# Design review: a minibinder against ATP synthase subunit delta

The binder covers the N-terminal tail of its target, the helix that follows, and the edges of neighbouring helices, a surface where charged side chains are interspersed with hydrophobic ones. The target is ATP synthase subunit delta from Thermotogota, possibly a single domain of it, and the binder has 71 residues.

Target sequence: MRFSAVAGRYARALLNVAIEKEKEEEYLRFLDLVCQIYESSRELFDNPILKPEKKISLIKEIMKSFGQEMDEFQERFLTLVFERKRQKLLRNIRDLFEYEKILSEQKVPANLSIAHSPEDEELSLLRKFVRKYALKDPVFDISIDESLIAGALVEFEGFRLDTTVQGRLKRIAREALKRGEMS

Starting binder: DLAEEILRLLSTDGEIYVEDGSVRIVAADGESITIPAPSPREARELAEELYRIWRRLQEDEARELKREIKS

Co-folded model of the target and the binder:
Amino acid sequence: MRFSAVAGRYARALLNVAIEKEKEEEYLRFLDLVCQIYESSRELFDNPILKPEKKISLIKEIMKSFGQEMDEFQERFLTLVFERKRQKLLRNIRDLFEYEKILSEQKVPANLSIAHSPEDEELSLLRKFVRKYALKDPVFDISIDESLIAGALVEFEGFRLDTTVQGRLKRIAREALKRGEMS
Amino acid sequence: DLAEEILRLLSTDGEIYVEDGSVRIVAADGESITIPAPSPREARELAEELYRIWRRLQEDEARELKREIKS
Repeated sequence: MRFSAVAGRYARALLNVAIEKEKEEEYLRFLDLVCQIYESSRELFDNPILKPEKKISLIKEIMKSFGQEMDEFQERFLTLVFERKRQKLLRNIRDLFEYEKILSEQKVPANLSIAHSPEDEELSLLRKFVRKYALKDPVFDISIDESLIAGALVEFEGFRLDTTVQGRLKRIAREALKRGEMS
Repeated sequence: DLAEEILRLLSTDGEIYVEDGSVRIVAADGESITIPAPSPREARELAEELYRIWRRLQEDEARELKREIKS
């Protein structure tokens, strides 16, 4: 596999959108079909005289004939690719998208400190957030810390997410002191 | 030194190639280095590690591109 810096940025950006929409498999199929369309007519799609809007319109028509619709984010993604003349990287973008998607299905250890035992719905929301940010499924090591009052503190891969009431109050107090509210 | 040369090459929009028993880093201007590895498997692992470093160095660019897609 070739690792390209530019292709990697496009792949990660699109994967993050796909994860937020819970459409990772659909977006991979989109990239597969786009690559096939591009590779079948490279001279047309590489021609700088043809405007990007026309190239995107043609791809949309061909995709529709295969029963696939392009959503607004997929369309915006392709527009950026063609506007910036990155279309020759489409195959590499697709391969790196798949690579990053597979990595996101791996586990990442995460420390979860929480004021009270979490309900299943709360854990599900925290898991979705960590997955979108880290691109990996968390394995929580849960600690109950009533001094947090409410909310959760999540730590993984050197990142820290603090949604606790204790953390919020500390931020409010810090901002009040900076503004001189306590003086 | 070699670590600084690797970081310099990774600071550009370049490419990393996995070859049999080595990793080749090519900068955007075509300048390259080849790093030998003990085995083809270890070459792949090294390339993936270098890519993860590169990925982190360009995290802001990827985040900005995501915002452009969603705009």

The binder's first strand pairs with the tail through backbone hydrogen bonds, from binder Gly14 to target Ala5 and from binder Ile16 to target Phe3. Its second helix runs from target Phe3 and Tyr99, past Arg9 and Ala13, to Val17 and Phe73.

All structures and binding outcomes here come from computational prediction, and none has been measured. Each round makes substitutions in the binder and compares the result with the reference, the best design up to that point.

## Round 1: R55I/E68Q

Once R55I/E68Q is introduced, the binder is predicted to bind more weakly. Binder Arg55 forms a salt bridge with target Glu100, despite lying near the like-charged Arg12. Ile55 still touches Arg12 but loses Glu100 and Leu135. Binder Gln68 reduces a salt bridge with target Arg84 to a hydrogen bond, while adding contact with Leu80. Giving up two charge pairs is the likely cost.

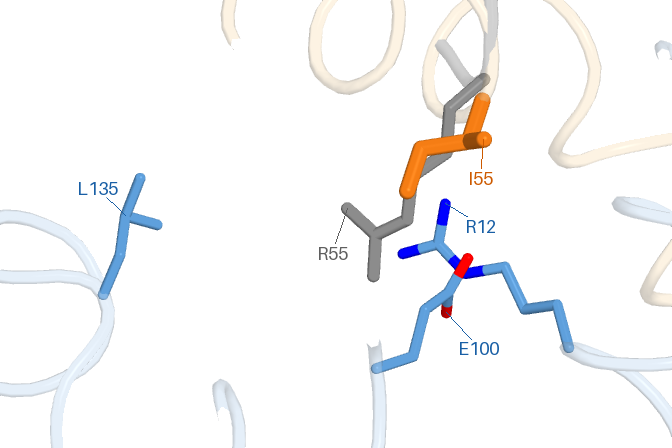
R55I beside target Arg12, Glu100 and Leu135, with the old side chain gray, the new one orange and target residues blue. In every panel, a dashed line is a polar contact in that particular model; the text follows the consensus of the predictions, so the two can differ.

## Round 2: E15R/Y17F

With E15R/Y17F, predicted affinity worsens sharply. Binder Glu15 pairs with target Arg2 and rests against Ser4. Arg15 instead sets one positive charge beside another, and the pose shifts. Binder Phe17 keeps the tyrosine's contact with Arg2, so the charge reversal is the more probable cause.

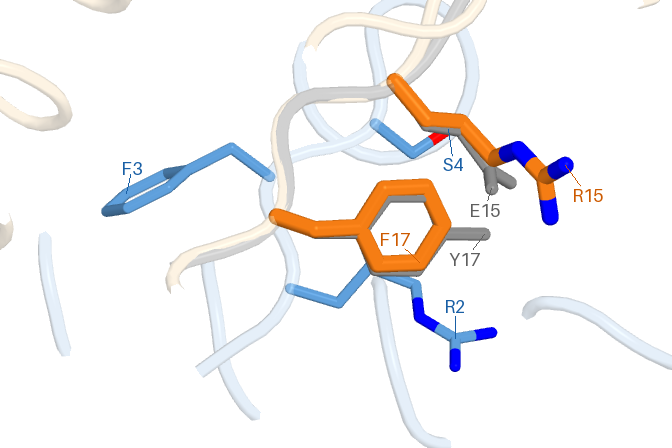
E15R/Y17F near target Arg2, Phe3 and Ser4, with the old binder laid onto the new pose.

## Round 3: R55Y/S71T

R55Y/S71T greatly weakens modelled binding. Binder Tyr55 hydrogen-bonds to target Arg12 but cannot replace the salt bridge to Glu100. Binder Ser71 only grazes target Arg76, and Thr71 makes no lasting contact. Both replacements for Arg55 remove the repulsion with Arg12, which suggests that this relief is worth less than the bridge.

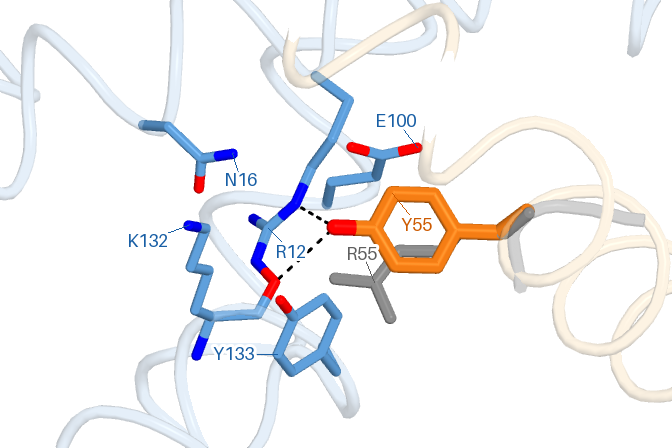
R55Y with target Arg12, Asn16, Glu100, Lys132 and Tyr133, the old binder laid onto the new pose.

## Round 4: R52V/K70N

For the R52V/K70N variant, binding is expected to deteriorate. Binder Lys70 lays its long chain across target Val17 and Phe73 and ends in a salt bridge with Glu20. The short, polar Asn70 hardly reaches any of them, plausibly leaving the hydrophobic patch poorly covered. Binder Val52 exchanges the arginine's faint contact with target Tyr99 for packing against Leu135.

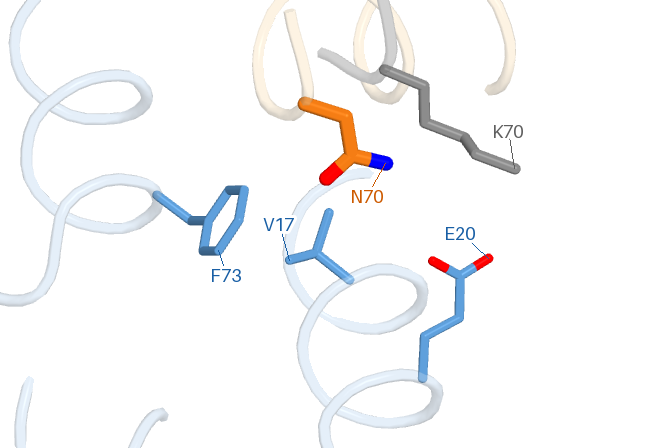
K70N opposite target Val17, Glu20 and Phe73.

## Round 5: G14F/K66N

The prediction for G14F/K66N is a large loss. Binder Asn66 hydrogen-bonds to the backbone of target Ala13 but gives up the lysine's contact with Asn16 and salt bridge to Glu20. Binder Phe14 keeps the backbone bond to target Ala5 and adds a ring against it, while binder Gln58 loses its hydrogen bond to target Arg9. Either the missing bridge or the new bulk could be responsible.

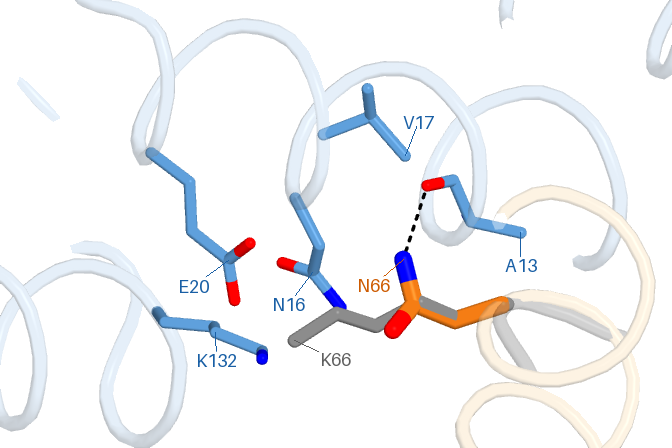
K66N with target Ala13, Asn16, Val17, Glu20 and Lys132.

## Round 6: Y51F/I69T

Variant Y51F/I69T shows a steep fall in computed affinity. No reliable pose emerges, so only the old contacts can be read. Binder Tyr51 lies against target Phe3 and Tyr99 and hydrogen-bonds to Arg12 and Glu100, using a hydroxyl that phenylalanine lacks. Binder Ile69 sits among target Ala13, Phe73 and Phe77, a nonpolar site that should suit threonine poorly. Both changes may contribute.

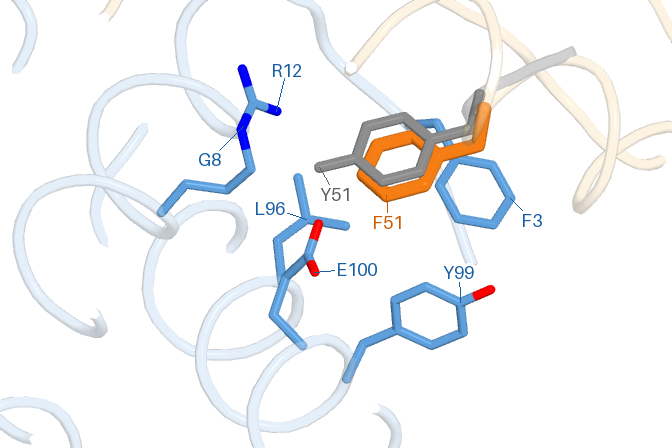
Y51F with target Phe3, Gly8, Arg12, Leu96, Tyr99 and Glu100, the variant laid onto the earlier design's pose.

## Round 7: E15R/Y51S

Once E15R/Y51S is in place, the model predicts a far weaker binder. Binder Arg15 touches target Arg2 without the former salt bridge, and binder Ser51 trades all of the tyrosine's partners for target Met1. The pose shifts, binder Gly14 and Ile16 lose their backbone bonds, and binder Thr12 pairs with target Ala5 instead. The original side chains may help hold the strand in register.

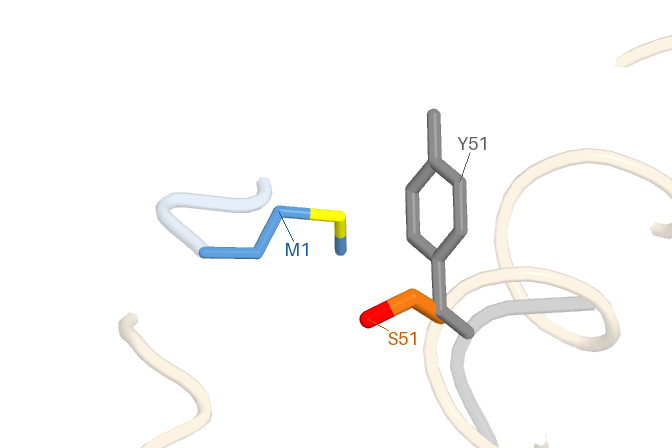
Y51S near target Met1, with the old binder laid onto the new pose.

## Round 8: A62I/K70L

With A62I/K70L, predicted affinity improves. Binder Ala62 touches only target Arg12, whereas Ile62 also reaches Arg9 and Ala13. Binder Leu70 gives up the bridge to target Glu20 but keeps Val17 and Phe73 covered, and binder Ile69 now meets Val17 too. Fuller nonpolar packing probably explains the gain, which comes despite binder Tyr51 losing its hydrogen bond to target Arg12. Both substitutions enter the reference.

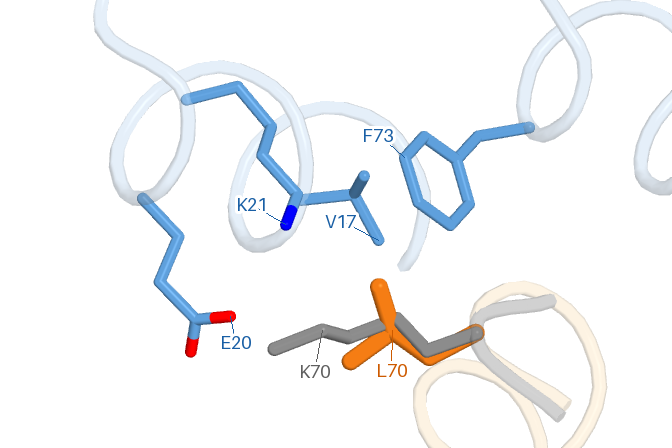
K70L with target Val17, Glu20, Lys21 and Phe73, the old binder laid onto the new pose.

## Round 9: Y17R/R56Q

Y17R/R56Q leaves modelled binding essentially unchanged, and the reference stays. Binder Arg17 replaces the tyrosine's packing against target Arg2 with a nearby like charge. Binder Gln56 drops the arginine's marginal contact with target Lys132. Both positions appear peripheral, and unlike E15R, this arginine displaces no salt bridge.

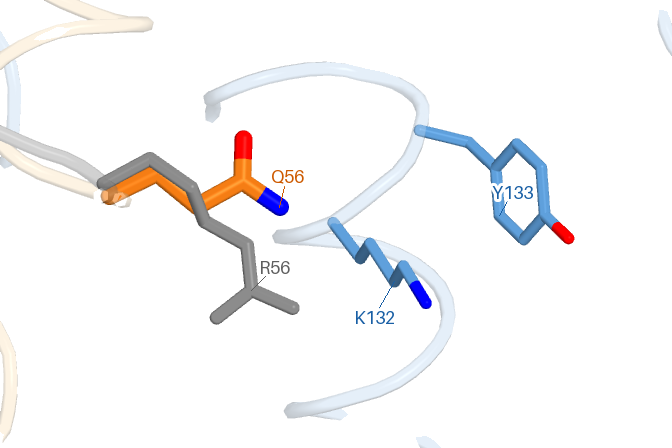
R56Q near target Lys132 and Tyr133.

## Round 10: E49M/W54D

For E49M/W54D, computed binding deteriorates. Binder Trp54 covers target Ser4 and Ala5, while the small, charged Asp54 only brushes Ala5. Binder Met49 reaches target Phe159 from a position that previously had no stable contact. That addition apparently cannot make up for the broad tryptophan ring.

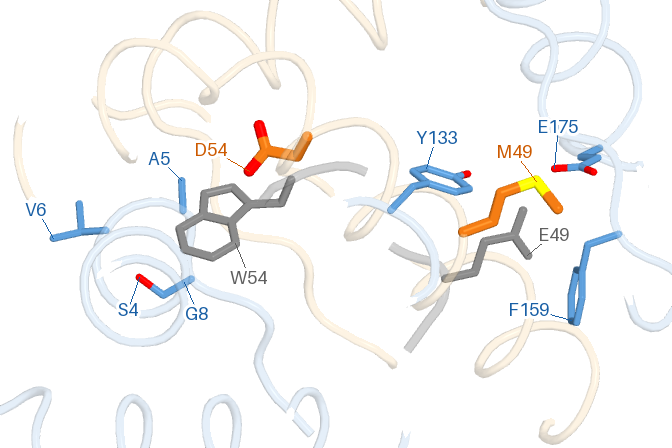
W54D/E49M with target Ser4, Ala5, Val6, Gly8, Tyr133, Phe159 and Glu175.

## Round 11: Y17T/L65V

The predicted result for Y17T/L65V is no real change, so neither substitution is kept. Binder Thr17 still touches target Arg2, and binder Val65 retains the leucine's partners, target Arg9, Tyr10 and Ala13. The pose shifts, bringing binder Glu68 against target Leu80 and binder Ile69 against target Leu14. This adjustment may accommodate the smaller side chain.

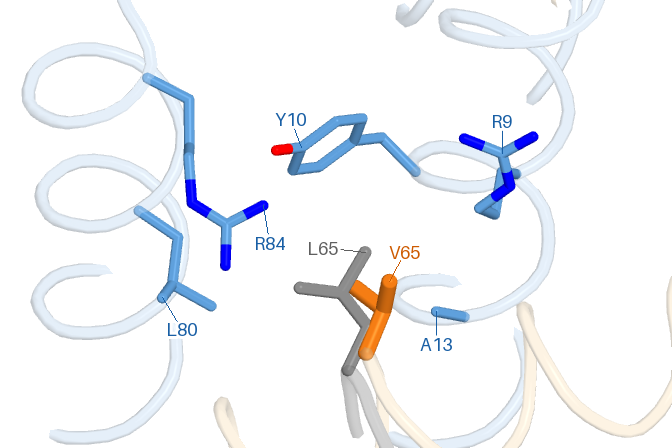
L65V with target Arg9, Tyr10, Ala13, Leu80 and Arg84.

## Round 12: G14V/I53L

Variant G14V/I53L has about the same computed affinity as the reference, which stands. Binder Val14 preserves the backbone bond to target Ala5, so glycine seems not to be required there. Binder position 53 stays clear of the target with either side chain. Binder Glu61 loses contact with target Arg9 at no evident net cost.

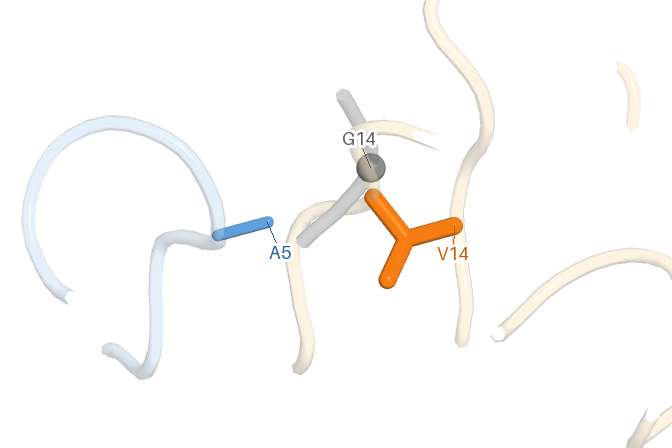
G14V beside target Ala5.

## Round 13: S22A/I53L

Once S22A/I53L is introduced, the binder is predicted to bind more tightly. Neither binder position, 22 in the second strand or 53 in the second helix, holds a contact with the target before or after. Binder Arg55 even loses some packing against target Glu100, though their salt bridge survives. The contacts do not explain the gain, and an effect on the binder's own fold is only a guess. Both substitutions are carried forward.

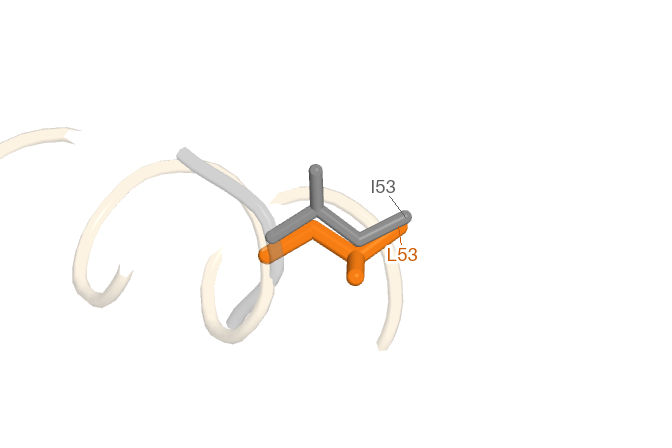
I53L, with no target residue close enough to be drawn.

## Round 14: Y17M/A47Y

With Y17M/A47Y, expected affinity worsens greatly. Binder Met17 keeps the contact with target Arg2. Binder Ala47 only skims target Phe3, while Tyr47 presses against both Met1 and Phe3. Binder Val18 gains a backbone bond to target Met1, but binder Glu48 loses target Phe3 and binder Gln58 loses packing against target Arg9. Since position 17 has tolerated other replacements, crowding by the new ring is the likelier cause.

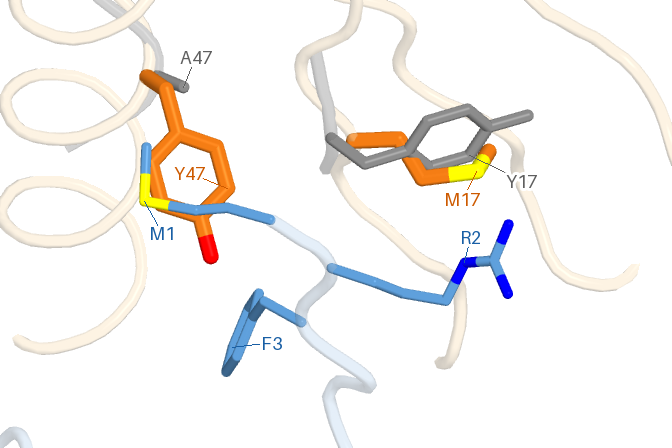
A47Y/Y17M with target Met1, Arg2 and Phe3, the old binder laid onto the new pose.

## Round 15: Y51L/L70A

Y51L/L70A severely weakens predicted binding. In the reference, binder Tyr51 contacts target Phe3, Gly8, Tyr99 and Glu100, hydrogen-bonding to the last. Leu51 keeps only Phe3. Binder Ala70 still touches target Phe73 but falls short of Val17. Both ends of the helix's contact surface thin out, and the cost cannot be divided between them.

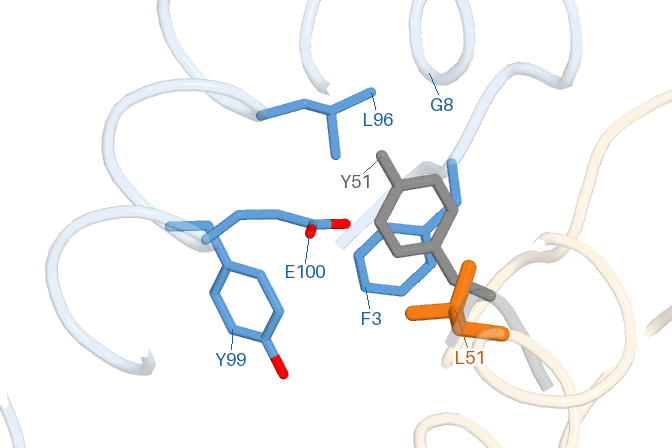
Y51L with target Phe3, Gly8, Leu96, Tyr99 and Glu100.

## Round 16: W54Q/I62V

For the W54Q/I62V variant, modelled binding declines. Binder Gln54 keeps target Ala5 but loses Ser4, while binder Val62 retains all of the isoleucine's partners. Hydrogen bonds from binder Gly14 to target Ala5 and from binder Gln58 to target Arg9 also disappear. Together with round 10, this points toward the missing tryptophan, though neither round isolates it.

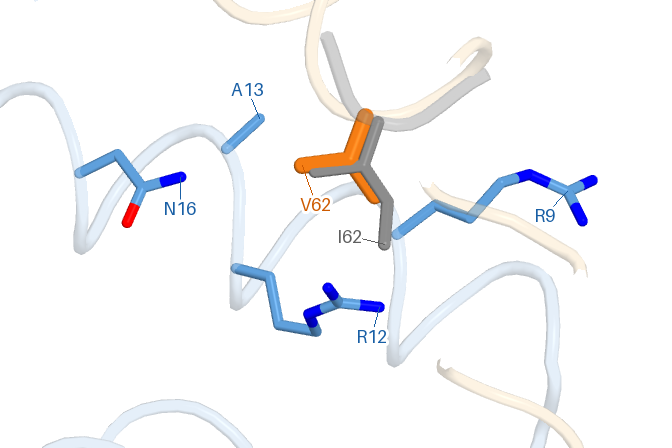
I62V with target Arg9, Arg12, Ala13 and Asn16, the old binder laid onto the new pose.

## Round 17: Y17S/I62T

The binding prediction for Y17S/I62T is a loss. Binder Ser17 leaves target Arg2 and only grazes Met1. Binder Thr62 hydrogen-bonds to target Arg12 and touches Ala13 but no longer reaches Arg9. Binder Gln58 switches its hydrogen bond from target Arg9 to Arg12, and binder Tyr51 also bonds to Arg12. These polar contacts seem a poor exchange for the packing lost.

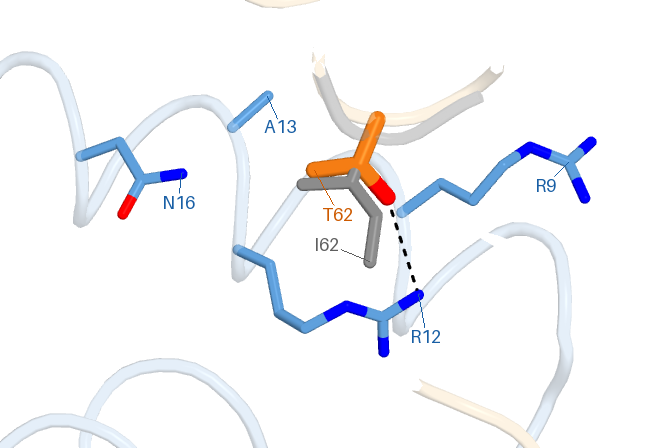
I62T with target Arg9, Arg12, Ala13 and Asn16.

## The resulting design

The best design is the round 13 variant, which carries S22A/I53L/A62I/K70L. Its interface is confidently modelled, and it is predicted to bind far better than the starting binder.

Final binder: DLAEEILRLLSTDGEIYVEDGAVRIVAADGESITIPAPSPREARELAEELYRLWRRLQEDEIRELKREILS

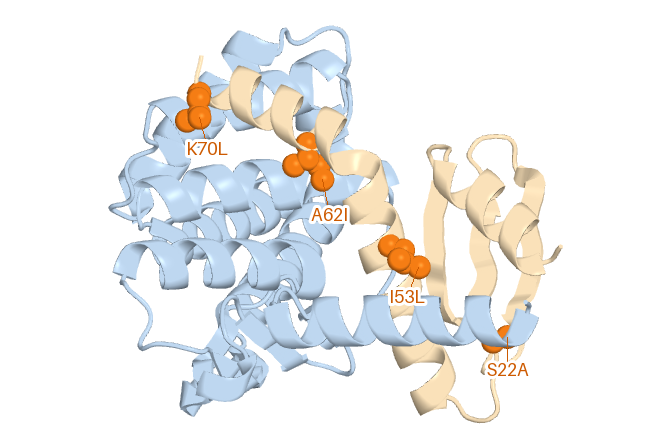
The final complex, with the target pale blue, the binder pale orange and the side chains that differ from the start as orange spheres.

## What the target wants from a binder

Because every substitution came with a partner, preferences at single positions are inferences. Along the target's tail, the predictions favor a strand bonded to the backbone of Phe3 and Ala5, with an acidic binder residue at 15 facing Arg2. They also favor two large aromatics on the binder's helix: Tyr51, reaching from target Phe3 to Glu100, and Trp54, over target Ser4 and Ala5.

Further along, they favor aliphatic side chains: isoleucine at binder 62 against target Arg9, Arg12 and Ala13, leucine or valine at 65 over target Tyr10, and Ile69 and Leu70 on the patch formed by target Val17, Phe73 and Phe77. Salt bridges from binder Arg55, Lys66 and Glu68 to target Glu100, Glu20 and Arg84, respectively, appear worth keeping, whereas the one from position 70 can be traded for packing.

Binder positions 17 and 56 look fairly permissive, and 14 accepts valine. The predictions disfavor a positive charge at 15, any of the tested replacements for Tyr51 or Trp54, short polar residues at 62, 69 or 70, and a bulky ring at 47 or possibly 14.